Client: My target is a bacterial lipoyl-binding domain-containing protein, with this sequence: MAAPSDRRYTRTHVWARRGDNGDVQVGLTHVPGTYLGEAVYVELPPLDAEVAIGEPVGLIESSSAVCEVVAPVSGIIVEINPAAEHSPETITADPYGEGWLLMVRPAAPAELDSLLTCEEYERLAG

My starting antibody Fv is: VH: QVQLLESGAELARPGASVKLSCKASGYTFKRYSIQWVRQRPGQGLEWIGAIILRFNFQRYSQKFKGKATLTADTSSSTASMQLSSLASEDSAVYYCARWSELNDYWGQGTSVTVSS VL: DIQMTQSPSSLSASLGGKVTITCKANQDIFEELAWYQHKPGKGPRLLIYYADDLKSGISSRFSGSGSGRDYSFSISNLEPEDAATYYCLQSLLMRLTFGGGTKLEIK

Structure prediction before any mutation:
Amino acid sequence: MAAPSDRRYTRTHVWARRGDNGDVQVGLTHVPGTYLGEAVYVELPPLDAEVAIGEPVGLIESSSAVCEVVAPVSGIIVEINPAAEHSPETITADPYGEGWLLMVRPAAPAELDSLLTCEEYERLAG
Amino acid sequence: QVQLLESGAELARPGASVKLSCKASGYTFKRYSIQWVRQRPGQGLEWIGAIILRFNFQRYSQKFKGKATLTADTSSSTASMQLSSLASEDSAVYYCARWSELNDYWGQGTSVTVSS
Amino acid sequence: DIQMTQSPSSLSASLGGKVTITCKANQDIFEELAWYQHKPGKGPRLLIYYADDLKSGISSRFSGSGSGRDYSFSISNLEPEDAATYYCLQSLLMRLTFGGGTKLEIK
Repeated sequence: MAAPSDRRYTRTHVWARRGDNGDVQVGLTHVPGTYLGEAVYVELPPLDAEVAIGEPVGLIESSSAVCEVVAPVSGIIVEINPAAEHSPETITADPYGEGWLLMVRPAAPAELDSLLTCEEYERLAG
Repeated sequence: QVQLLESGAELARPGASVKLSCKASGYTFKRYSIQWVRQRPGQGLEWIGAIILRFNFQRYSQKFKGKATLTADTSSSTASMQLSSLASEDSAVYYCARWSELNDYWGQGTSVTVSS
Repeated sequence: DIQMTQSPSSLSASLGGKVTITCKANQDIFEELAWYQHKPGKGPRLLIYYADDLKSGISSRFSGSGSGRDYSFSISNLEPEDAATYYCLQSLLMRLTFGGGTKLEIK
């Protein structure tokens, strides 16, 4: 599965995409799903929580494995995907679409520009 | 500044249990996992397991399941590892470490000696 | 658990020289690999994370590369303080595996 070119990436397999209002949408890449399989549980920070780039802020769990979600940018959580609670399997089934996790209002918008491009990220997969 | 201070050296007999502690300071203890690692004399580093404090969850190397038990007390910012059914091969230096994406911090190591 | 095979187990080299150490995983680890230096009486010291990112404050004489299952670590312009044991560490899925270590002697 190819990483979309419309967003930036971290080495911890998180993508970040700037939305129309400057808030940053966050989700997992396709890589965690290759070893998690179907997600069955998700824990994310509450609305209005402050997060820092590099901070472990969430947990995705399957029947056999666990994956941390590491914040790709600093800011305030302004939205949580309802599917994380109601349909957590979507996170691994459609990671770049309906499986998004969080919206972050960035404290330092320039942080997004320091993340990997899709081409740089795809080199990690070899 | 982040510091991890490990408990003092332990001398134990075969079959006994010991509890090692790792007191953290200089950061928000619950936000980060604590890893445990050992080094037997003349051997390399071995990962034992981790306690993931934000989610109150433990992970163990297959080799150490049943040998090690990881706990933490957030009120004292202290992670602990209990080693049970000690044998001579458990004689080692044991480290705790705080691990994050960009940084790690290590305790000074605790020597455990198991003698017959 | 993921297996890491580190080579060589020991190595002797001259001041000013260059050495290369390798680690091979038994599955893809997606560059979730670190390189550590460990000296007697001290805790391990992180040199490189994510296969090729040099930790702040660490000399650029240290470098890493690799992807997939195959990773390399090099020290150029060897100095006496580089004598140590070096380990790779994979961290995929919050499970850690050290390589067997490479003892470097400077002659």

Where does it sit?

Consultant: It is modelled across an acidic, partly hydrophobic surface. The heavy chain covers the target's Glu55 to Leu59, and the light chain meets Arg11, His13 and Tyr35. Antibody residues carry H: or L: and are numbered sequentially along each chain; target residues have no prefix. All structures and binding effects here are computed, not measured.

Client: What do H:R31S, H:E101Q and L:D52W do?

Consultant: They are predicted to be very harmful, leaving no reliable pose. H:Arg31 forms a salt bridge with Glu55, L:Asp52 forms one with Arg11, and H:Glu101 touches Thr12. Removing those charge pairs may matter, but the effects cannot be separated.

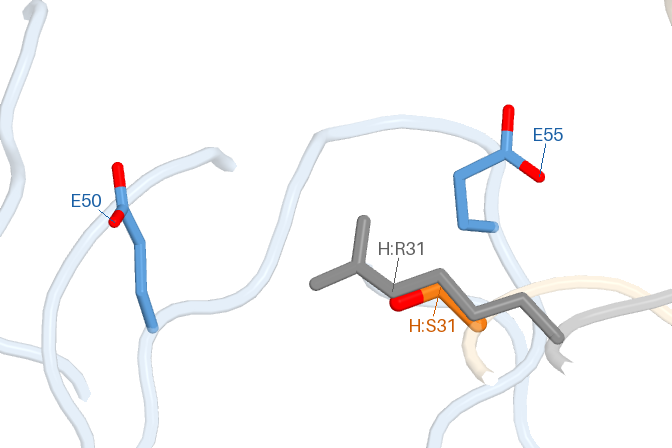
H:R31S near Glu50 and Glu55, with the old side chain gray, the new one orange and target residues blue. Throughout, dashed lines are the polar contacts of just the one model drawn; the text counts only contacts that most of the models share.

Client: And L:F30R with L:L93V?

Consultant: The modelled interface deteriorates sharply, and placement becomes uncertain. L:Phe30 in CDR-L1 lies against His13, Val31 and Tyr35, with L:Leu93 also on Tyr35. A charge and a shorter side chain probably suit this hydrophobic patch poorly.

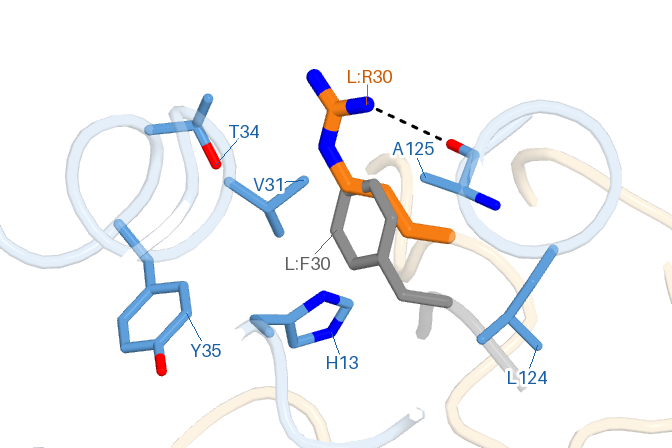
L:F30R among His13, Val31 and Tyr35.

Client: How about H:E101R and L:L92F?

Consultant: The modelled interface improves greatly, making this the best design so far. In CDR-H3, H:Arg101 keeps the Thr12 contact and adds a salt bridge to Glu68, which glutamate could not make. The larger L:Phe92 reaches Val31 as well as Tyr35. Either could drive the gain, which comes despite L:Asp52 losing Arg11.

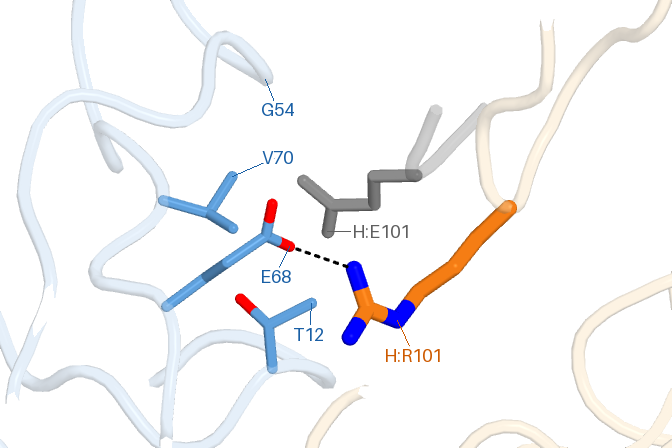
H:E101R near Thr12 and Glu68.

Client: On that background, what about L:L93F and L:M94W?

Consultant: This pair is predicted to be very harmful, with no dependable pose. In CDR-L3, L:Leu93 fits against Tyr35 and Cys67, and L:Met94 against Leu59, Cys67 and Glu68. Bulky rings may not fit where these flexible chains do.

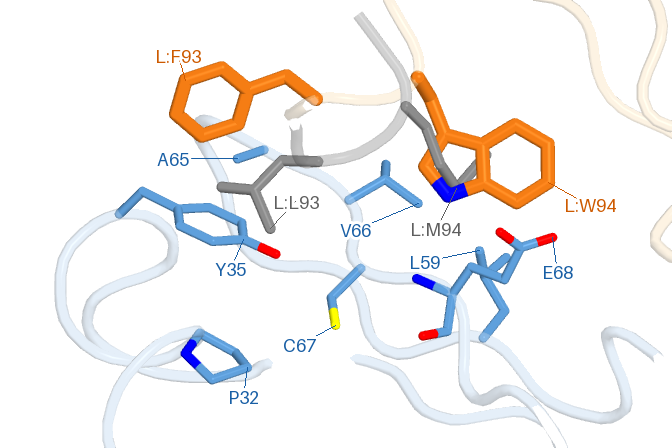
L:L93F and L:M94W near Tyr35, Leu59 and Cys67.

Client: Suppose the substitutions are H:R59K, L:E32Q and L:F92V?

Consultant: The modelled interface deteriorates severely, and the antibody cannot be placed with confidence. H:Arg59 touches Val66, L:Glu32 only grazes Arg11 and His13, and L:Phe92 covers Val31 and Tyr35. Shrinking that ring is a plausible cause, though not an isolated one.

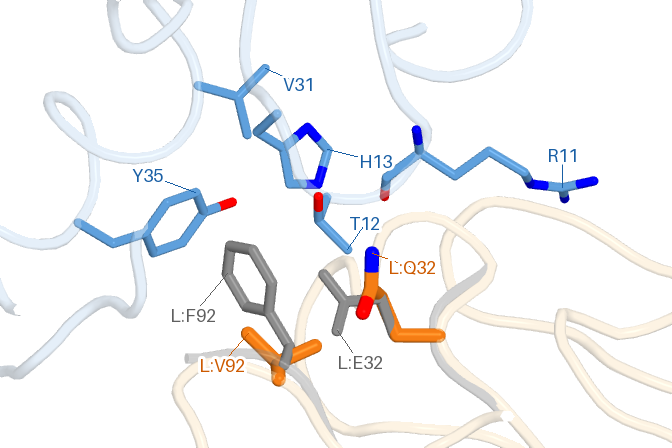
L:E32Q and L:F92V near Arg11, His13 and Tyr35, with the variant laid onto the earlier design's pose.

Client: What of H:F57Y, L:E32Y and L:L93M?

Consultant: They are predicted to be harmful. H:Tyr57 hydrogen-bonds to Glu61 but gives up Val66, L:Tyr32 bonds to the Thr12 backbone, and L:Met93 trades Cys67 for Ala65. L:Phe30 also leaves His13. The new hydrogen bonds apparently do not repay the lost packing.

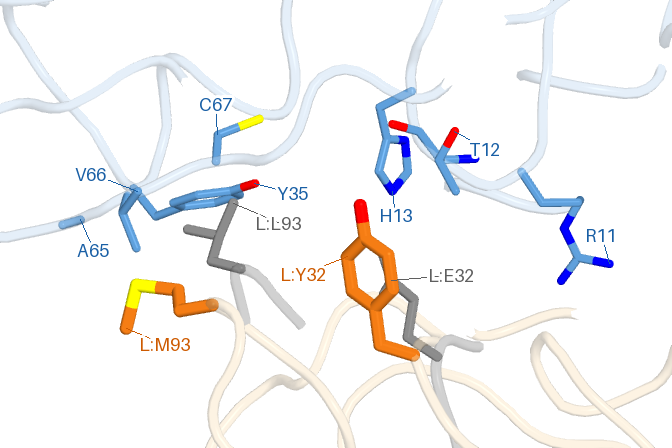
L:L93M and L:E32Y near Thr12, His13, Tyr35 and Ala65.

Client: And H:R101T with L:F30L?

Consultant: Here the modelled interface deteriorates. Threonine keeps Thr12 but loses the Glu68 bridge. Leucine holds Tyr35 while dropping His13, Val31 and Ala125, and neighboring L:Glu31 loses Arg11. Both the charge and the ring's breadth may count.

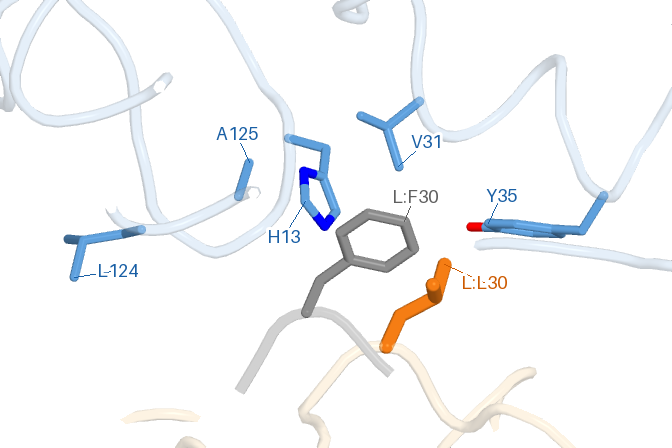
L:F30L near His13, Val31, Tyr35 and Ala125.

Client: How do H:F57K and H:Q58P fare?

Consultant: They are predicted to be harmless, with no clear gain, so neither is kept. In CDR-H2, H:Lys57 retains Leu59 and bridges to Glu61 but loses Val66, while position 58 has no lasting contact either way. H:Arg101 loses its Glu68 bridge, so gains and losses may cancel.

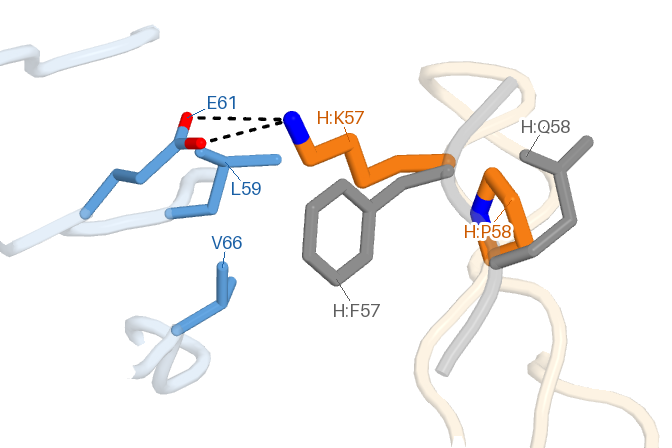
H:F57K and H:Q58P near Leu59, Glu61 and Val66.

Client: What happens with H:D104S, L:E32L and L:L93M?

Consultant: This variant is predicted to be helpful and becomes the best design so far. L:Leu32 settles against Arg11 and Thr12, which glutamate scarcely engaged. L:Met93 keeps Cys67 but leaves Tyr35, and position 104 stays off the target. Better packing at L:Leu32 or less negative charge facing an acidic protein could explain it. L:L93M also appeared in an earlier, poorer variant, so its contribution is unclear.

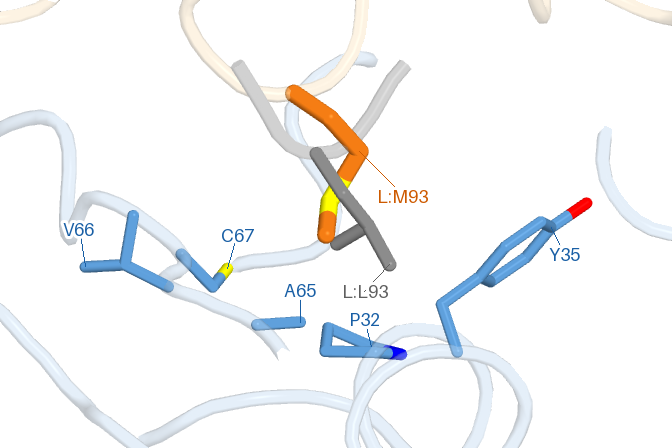
L:L93M near Tyr35 and Cys67.

Client: From there, what about H:F57K with L:R95L?

Consultant: The modelled interface deteriorates. Lysine again exchanges Val66 for a Glu61 bridge, and neither residue at light-chain position 95 holds a contact. Lost packing elsewhere, including H:Ile52 against Pro56 and L:Phe30 against Leu124, may contribute.

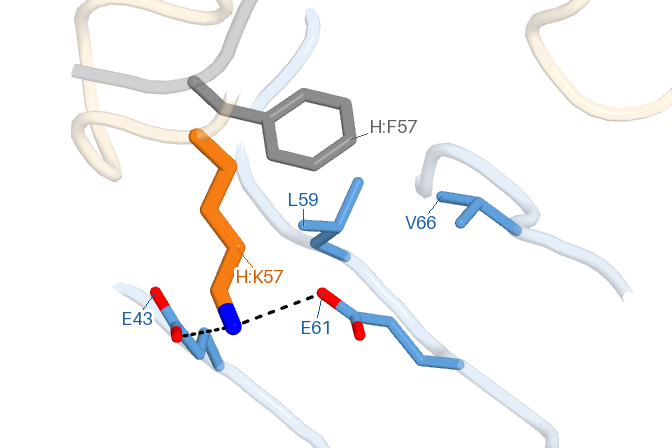
H:F57K near Leu59, Glu61 and Val66.

Client: And H:L53P with H:W99Y?

Consultant: Together they are predicted to be very harmful. Neither position steadily touches the target before or after, so contacts do not explain it. These residues may support the shapes of CDR-H2 and CDR-H3.

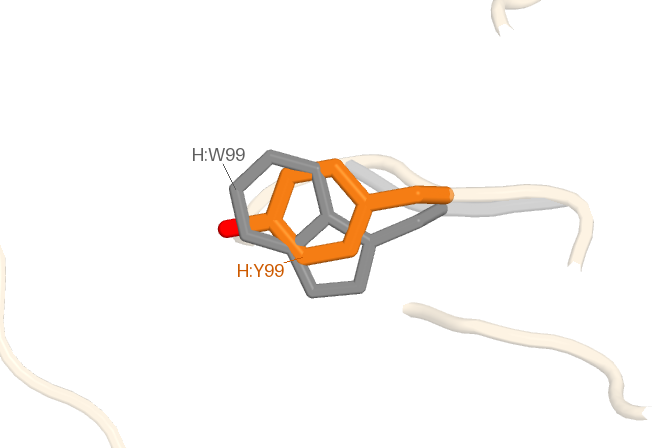
H:W99Y, with no target residue close enough to draw.

Client: What about H:Y32H and L:L96A?

Consultant: The modelled interface deteriorates badly. H:Tyr32 in CDR-H1 rests against Glu55, a contact the smaller histidine loses, and L:Phe30 slips from His13 and Leu124. Light-chain position 96 stays off the target, so any effect there is probably indirect.

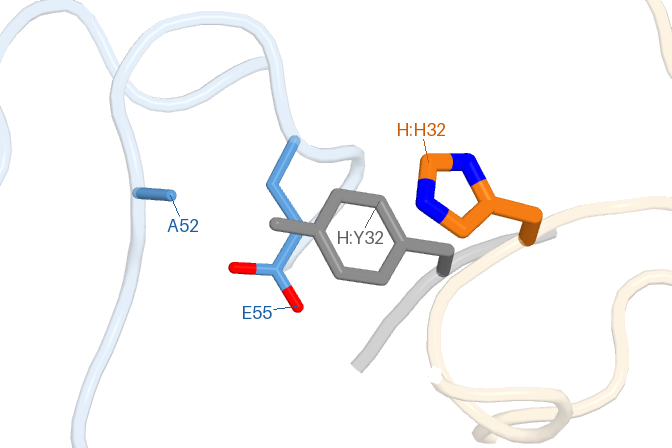
H:Y32H near Ala52 and Glu55.

Client: How do H:K30T, H:F57K and H:S100N compare?

Consultant: The combination is predicted to be harmful. H:Lys57 bridges to Glu43 and Glu61, and H:Asn100 hydrogen-bonds to Glu55 where serine just brushed Gly54. Heavy-chain position 30 remains out of contact. However, position 57 loses Val66 and L:Phe30 loses His13, Leu124 and Ala125, which may outweigh the polar gains.

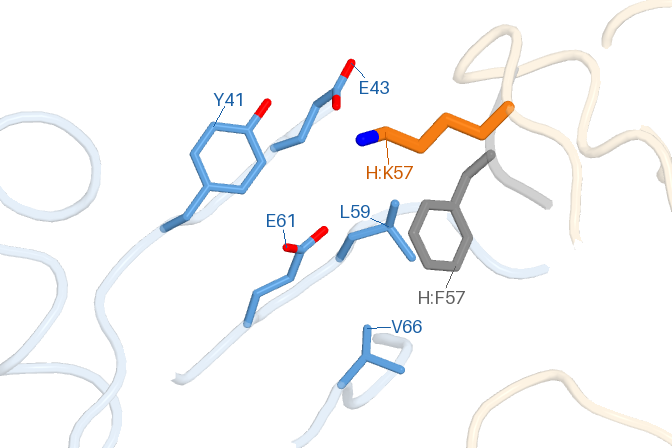
H:F57K near Glu43, Leu59 and Glu61.

Client: And H:R54K with L:D53N?

Consultant: These are predicted to be harmless, but bring no advantage and are not kept. Lysine preserves the Glu55 bridge and moves the backbone hydrogen bond from Glu50 to Pro56. Light-chain position 53 only skims Arg11 either way. Either positive side chain seems able to serve Glu55.

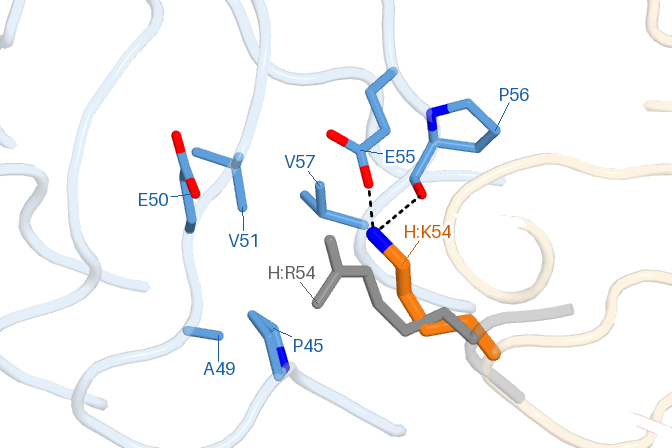
H:R54K near Glu50, Glu55 and Pro56.

Client: What if H:R54K comes with H:F57K and L:R95L?

Consultant: Then the modelled interface deteriorates. The lysines bridge to Glu55 and Glu61, but position 57 loses Val66, L:Leu95 hardly reaches Tyr35, and L:Phe30 leaves Tyr35 and Leu124. The other two substitutions fared poorly without H:R54K, making them the likelier cause.

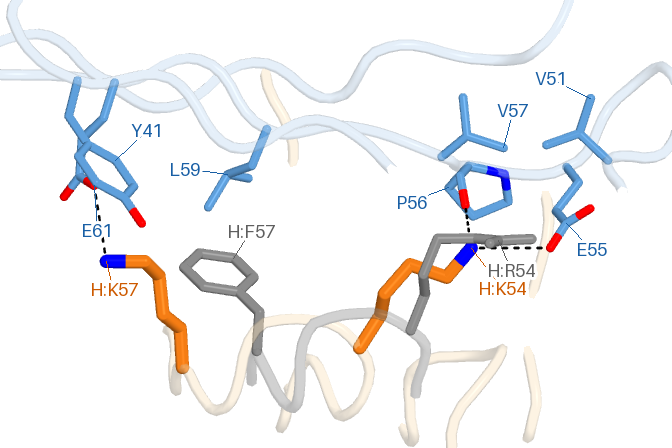
H:R54K and H:F57K near Glu55, Pro56, Leu59 and Glu61.

Client: And H:Y32H, H:R54K and L:F30Y?

Consultant: That variant is predicted to be harmful. H:His32 again loses Glu55, while H:Lys54 keeps its bridge. L:Tyr30 makes a backbone hydrogen bond with His13 and touches Val31 and Tyr35, but gives up Leu124 and Ala125. Either ring change could be responsible.

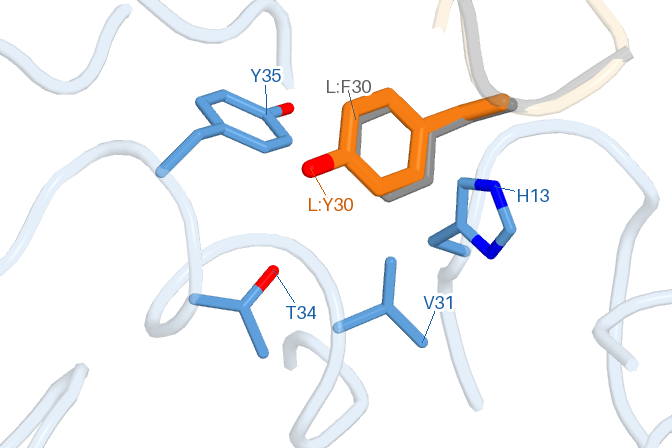
L:F30Y near His13, Val31 and Tyr35, with the old binder laid onto the new pose.

Client: Which design comes out best overall?

Consultant: The one carrying H:E101R, H:D104S, L:E32L, L:L92F and L:L93M. Its modelled interface is confident and much improved over the start. Its sequence is: VH: QVQLLESGAELARPGASVKLSCKASGYTFKRYSIQWVRQRPGQGLEWIGAIILRFNFQRYSQKFKGKATLTADTSSSTASMQLSSLASEDSAVYYCARWSRLNSYWGQGTSVTVSS VL: DIQMTQSPSSLSASLGGKVTITCKANQDIFELLAWYQHKPGKGPRLLIYYADDLKSGISSRFSGSGSGRDYSFSISNLEPEDAATYYCLQSFMMRLTFGGGTKLEIK

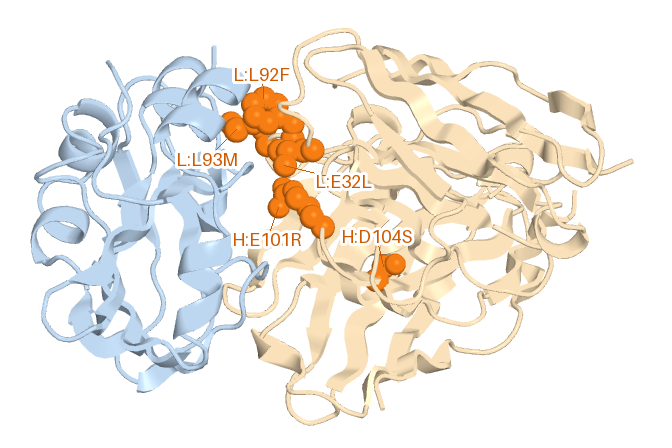
The whole final complex, with the target pale blue, the binder pale orange and side chains that differ from the start as orange spheres.

Client: So what does this target want from a binder?

Consultant: The predictions favor hydrophobic packing flanked by matched charges. They favor L:Phe30 and L:Phe92 around Tyr35, L:Leu32 against Arg11 and Thr12, and flexible side chains such as L:Met93 and L:Met94 by Cys67. H:Phe55 and H:Phe57 cover the Leu59 patch, with H:Tyr32 beside Glu55. For charge, they favor H:Arg101 facing Glu68, H:Arg31 and arginine or lysine at heavy-chain position 54 facing Glu55, and L:Glu31 facing Arg11.

They disfavor replacing L:Phe30, shrinking L:Phe92 or H:Tyr32, crowding CDR-L3 positions 93 and 94 with rings, and disturbing H:Leu53 and H:Trp99 together. Trading packing for extra polar contacts brings no predicted gain. Since every variant combines substitutions, these preferences remain inferences.